Student: The target is acyl-coenzyme A thioesterase THEM4 from Synergistales.

Target sequence: MSLVKLQGTPSCLVCGNENNNPRSLGLNIFWDNESRCTSISFIPDESWCGYEGIVHGGLLAAIIDDAMAWSIKASDDDIYVTGKLTISFRRAVRSGEKYVAQGFLERKEGRRAYTSAVIKDEEGNTCVEGEAVFIRAK

Starting antibody Fv: VH: QVQLVQSGAEVKKPGASVKVSCKAFGYTFTLYAIHWVRQAPGQGLEWVGWILAKSGRTNYAQKFQGRVTMTRDTSISTAYMELSRLRSDDTAVYYCARNKRGQPALEIWGQGTMVTVSS VL: DIQMTQSPSSVSASVGDRVTIACRASESVLHDVNWYQQRPGKAPQLLIYAAVILDSGVPSRFSGSGSGTDFTLTINSLQPEDFATYYCQQDFTTPLTFGGGTKLEIK

All structures and binding effects here are model predictions, not experimental measurements.

The first round is VL Thr94Met, numbering sequentially along each chain. The threonine hydrogen-bonds to target Glu122 through both backbone and side chain. True or false: the variant is predicted to bind less tightly than the starting design.

Tutor: False; predicted binding is roughly equal, so the start remains the current lead. Methionine keeps only the backbone bond, and elsewhere VH Arg101 loses its salt bridge to target Asp45. The threonine hydroxyl seems dispensable.

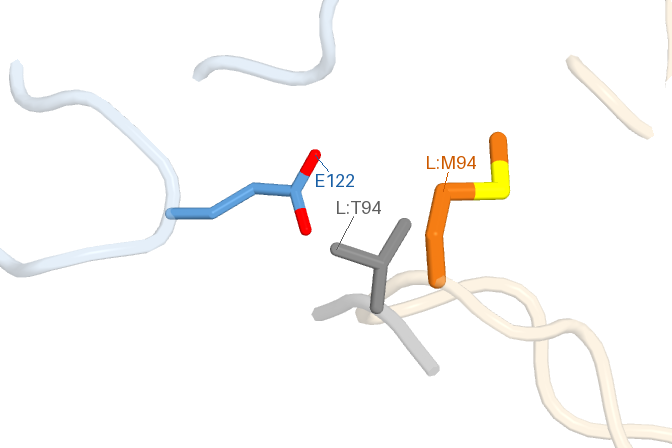
VL Thr94Met beside target Glu122, with the old side chain gray, the new one orange and target residues blue. Here and below, any dashes link polar atoms that lie close in one sampled model; only those that persist from model to model count as bonds in the text.

Student: Next door, VL Thr93 also hydrogen-bonds to target Glu122. Would the antibody bind better or worse after VL Thr93Lys?

Tutor: Far better, the model predicts, and this becomes the current lead. Lysine rests against Glu122 in place of the hydrogen bond, while VH Arg57 gains packing against target Glu97. A positive charge near the glutamate plausibly helps, although no salt bridge is modelled there.

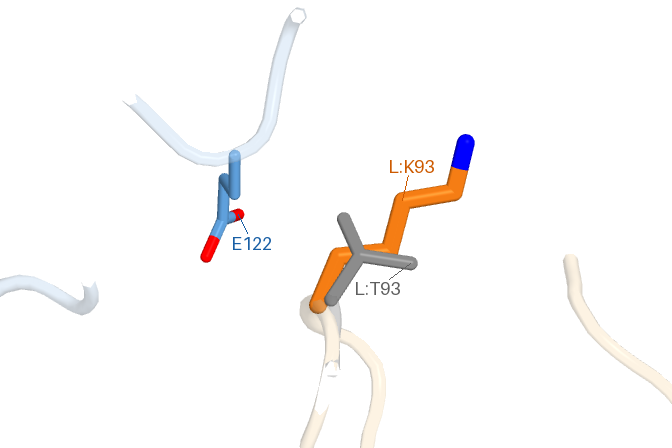
VL Thr93Lys beside target Glu122.

Student: VL Tyr49, in the framework, only grazes target Asn28. How would you describe the impact of VL Tyr49Lys on binding?

Tutor: Negligible, by prediction, so tyrosine stays. The lysine finds no lasting contact, and there was probably little to lose.

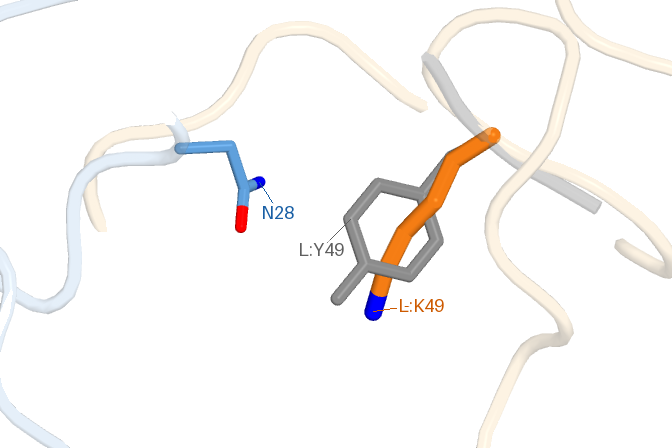
VL Tyr49Lys near target Asn28.

Student: VL Leu30, in CDR-L1, sits against target Val100. Does VL Leu30Val improve binding?

Tutor: No, it makes predicted binding far worse, and leucine stays. Valine loses Val100 and merely brushes target Leu3. It is still hydrophobic but a carbon shorter, which suggests that reach matters here.

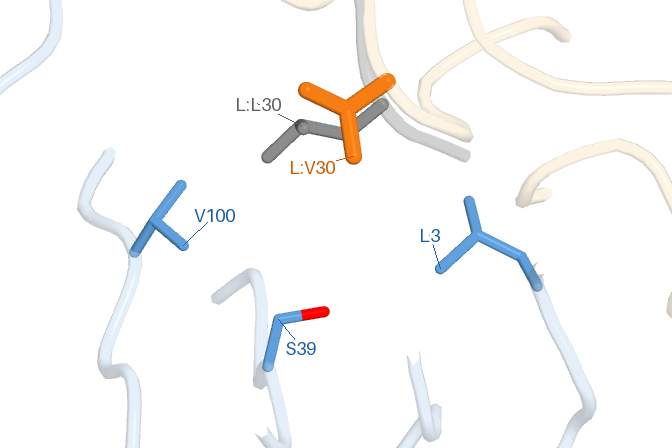
VL Leu30Val with target Leu3, Ser39 and Val100.

Student: VH Gln103, in CDR-H3, lightly touches target Gly26, Asn28 and Ile43. If VH Gln103Asn were adopted, would it be worth keeping?

Tutor: Not especially; computed binding barely changes, and the current lead stands. The shorter amide retains just a faint contact with Ile43, and VH Arg57 stops packing against target Glu97. The lost contacts seem to contribute little.

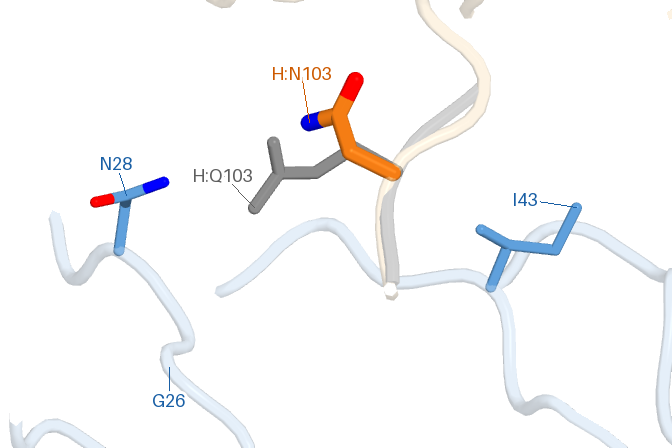
VH Gln103Asn with target Gly26, Asn28 and Ile43.

Student: VH Arg57, in CDR-H2, forms a salt bridge with target Glu97, lies against it and the like-charged Arg94, and hydrogen-bonds to the target's Ser95 backbone. VL Ala50 contacts target Phe30. Should VH Arg57Ala + VL Ala50Ser be considered a downgrade?

Tutor: Yes, a predicted downgrade, so neither swap is kept. Alanine holds none of the arginine's contacts, while serine still meets Phe30. Losing the arginine's network is the likelier cause, but the two swaps aren't tested separately.

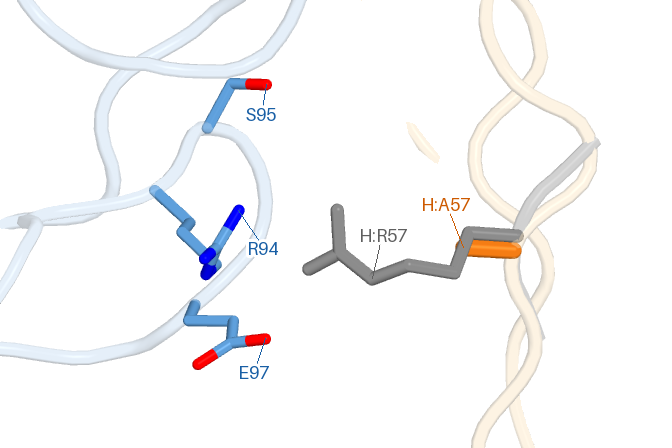
VH Arg57Ala with target Arg94, Ser95 and Glu97.

Student: Back to VL Leu30 and its contact with target Val100. True or false: the VL Leu30His variant binds less tightly than the current lead.

Tutor: True, it is expected to bind less tightly, and leucine again stays. Like valine, histidine gives up Val100 and only skims target Leu3. Size alone apparently isn't enough: the flat, more polar ring may lack the shape and greasiness this spot favors.

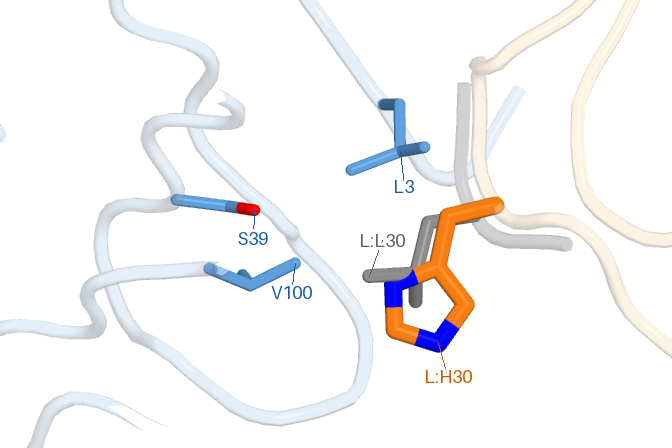
VL Leu30His with target Leu3, Ser39 and Val100.

Student: VL Lys93 lies against target Glu122. Would binding be better or worse after VL Lys93Leu?

Tutor: Far worse in the prediction, so lysine is retained. The model cannot place this variant on the target reliably, leaving no contacts to interpret. Lysine's advantage over both threonine and leucine fits a preference for positive charge beside that acidic residue.

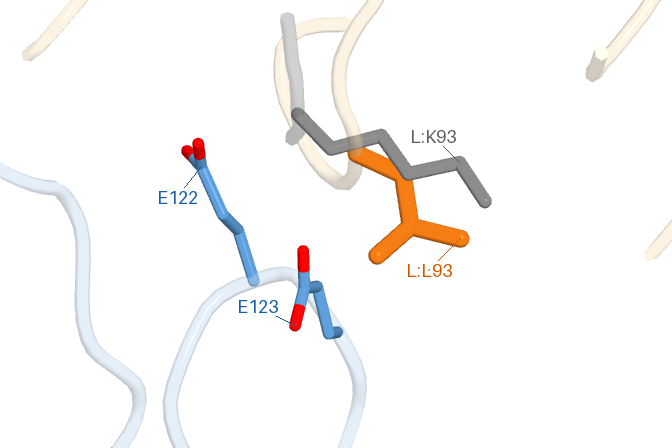
VL Lys93Leu with target Glu122 and Glu123.

Student: VH Pro104, in CDR-H3, nestles against target Ile43 and Lys98. How would you describe the impact of VH Pro104Ala?

Tutor: Positive, according to the model, and it joins the current lead. Alanine only grazes Ile43, and VH Arg57 loses its packing against target Glu97, so the contacts don't explain the gain. Perhaps removing proline's rigid ring lets the loop settle more comfortably.

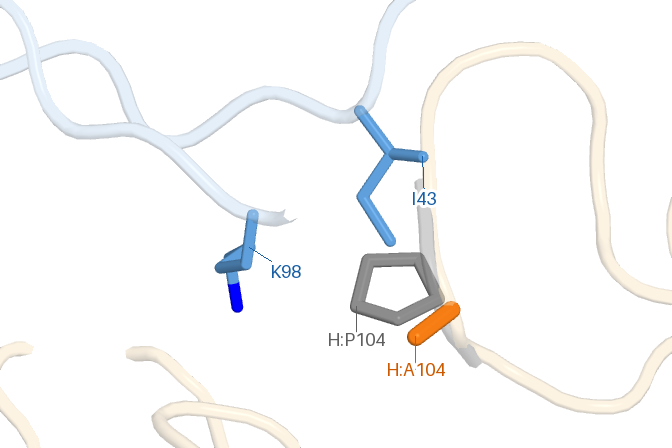
VH Pro104Ala with target Ile43 and Lys98.

Student: VL Ile53, in CDR-L2, leans on target Lys5 and Asn28. Does VL Ile53Thr improve binding?

Tutor: No, modelled binding gets worse, so isoleucine stays. Threonine hydrogen-bonds to Lys5 but loses the packing against both residues. That bond has to compete with water and probably doesn't repay the loss.

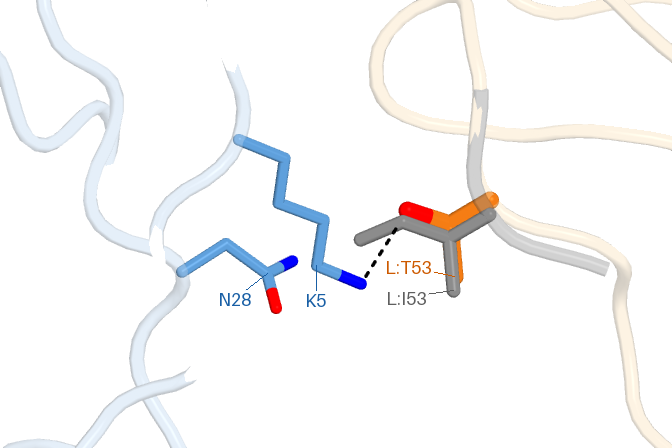
VL Ile53Thr with target Lys5 and Asn28.

Student: Neither VH Ala53, in CDR-H2, nor VL Ala51, in CDR-L2, touches the target consistently. Would VH Ala53Gly + VL Ala51Met be worth keeping?

Tutor: Yes, predicted binding improves, and both enter the current lead. Glycine makes no stable contact, while methionine reaches target Phe30. Nearby, VL His31 trades a hydrogen bond with target Ser41 for one with Ser39, and VL Ser67 lets go of target Leu3. A flexible, nonpolar side chain against an aromatic ring is a plausible benefit, but neither swap can be credited alone.

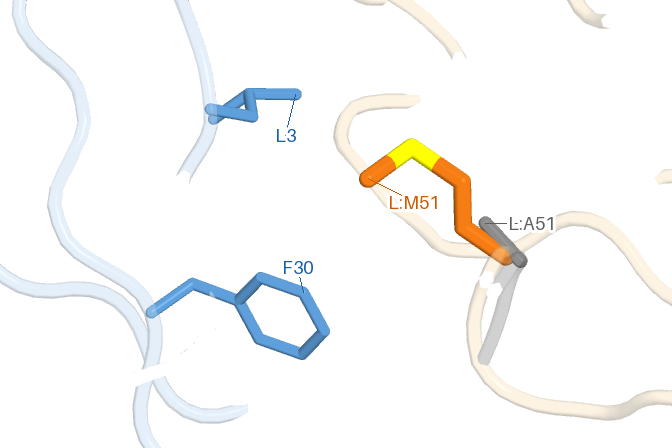
VL Ala51Met with target Leu3 and Phe30.

Student: VH Gly102, in CDR-H3, shares a backbone-to-backbone hydrogen bond with target Ile43. Would VH Gly102Asn count as a downgrade from the current lead?

Tutor: No, the prediction is essentially a lateral move, and glycine stays. Asparagine preserves that bond, adds hydrogen bonds to target Trp48 and the target's Leu25 backbone, and rests against Trp48. Meanwhile, VL His31 loses its packing against target Leu3. That loss, or the cost of stripping water from the amide, may cancel the gains.

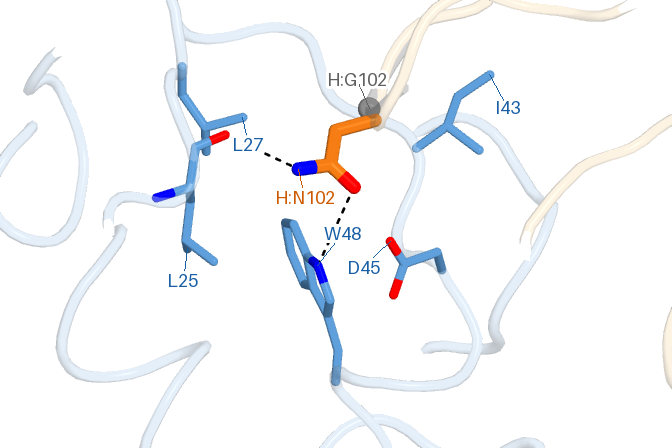
VH Gly102Asn with target Leu25, Leu27, Ile43, Asp45 and Trp48.

Student: VH Leu52, in CDR-H2, lies against target Gly96. True or false: VH Leu52Phe weakens binding.

Tutor: True, computed binding is weaker, so leucine remains. Phenylalanine still meets Gly96, and VL Met51 even picks up target Leu3, so the contacts offer no clear explanation. The rigid ring may simply fit this target loop less well.

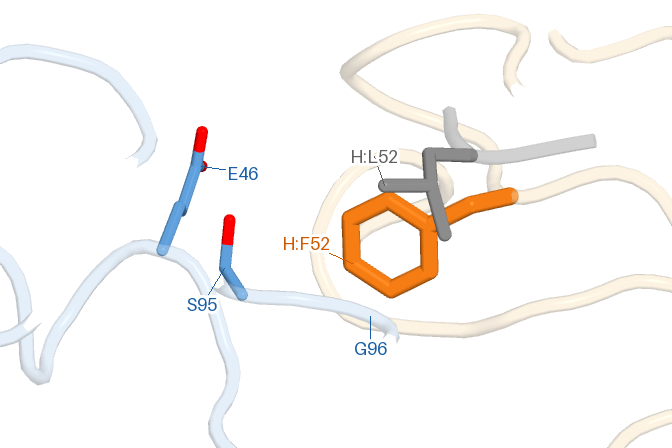
VH Leu52Phe with target Glu46, Ser95 and Gly96.

Student: VH Arg101, in CDR-H3, makes a salt bridge with target Asp45 and a hydrogen bond to target Ser47. Would the antibody bind better or worse after VH Arg101Trp?

Tutor: Worse, the model suggests, so arginine stays. Tryptophan makes only glancing contact with target Leu25 and Asp45, though VL Met51 again gains target Leu3. Aromatic bulk is apparently a poor substitute for charge pairing and hydrogen bonding here.

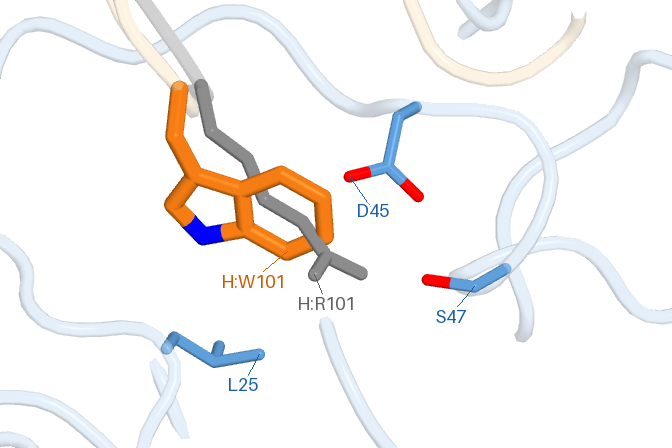
VH Arg101Trp with target Leu25, Asp45 and Ser47.

Student: Which design comes out best overall?

Tutor: The one carrying VH Ala53Gly + VH Pro104Ala + VL Ala51Met + VL Thr93Lys. It is predicted to bind far better than the start, and its interface is modelled with confidence.

Its sequence: VH: QVQLVQSGAEVKKPGASVKVSCKAFGYTFTLYAIHWVRQAPGQGLEWVGWILGKSGRTNYAQKFQGRVTMTRDTSISTAYMELSRLRSDDTAVYYCARNKRGQAALEIWGQGTMVTVSS VL: DIQMTQSPSSVSASVGDRVTIACRASESVLHDVNWYQQRPGKAPQLLIYAMVILDSGVPSRFSGSGSGTDFTLTINSLQPEDFATYYCQQDFKTPLTFGGGTKLEIK

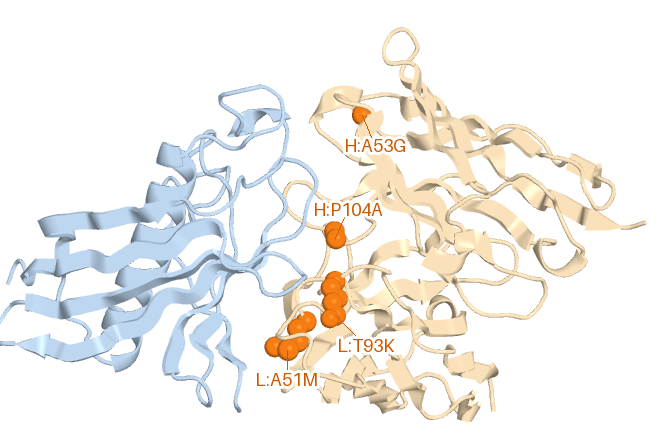
The whole final complex, with the target pale blue, the antibody pale orange and side chains that differ from the start as orange spheres.

Student: So what does this target want from a binder?

Tutor: The predictions favor positive side chains beside its acidic loop residues: VL Lys93 at target Glu122, VH Arg101 at target Asp45 and, less certainly, VH Arg57 at target Glu97. VL Asp32 and Asp91 also pair with target Lys98, though no round tests them.

They favor well-fitted aliphatic side chains too: VL Leu30 on target Val100, VL Ile53 on target Lys5 and Asn28, and VH Leu52 on target Gly96. Alanine is preferred to proline at VH 104, and VL Met51 on target Phe30 is favored in combination with VH Gly53.

They argue against shorter or more polar residues at VL 30 and VL 53, phenylalanine at VH 52, and hydrophobic replacements for VL Lys93 or VH Arg101. Extra hydrogen bonds, as at VH 102, don't guarantee better predicted binding.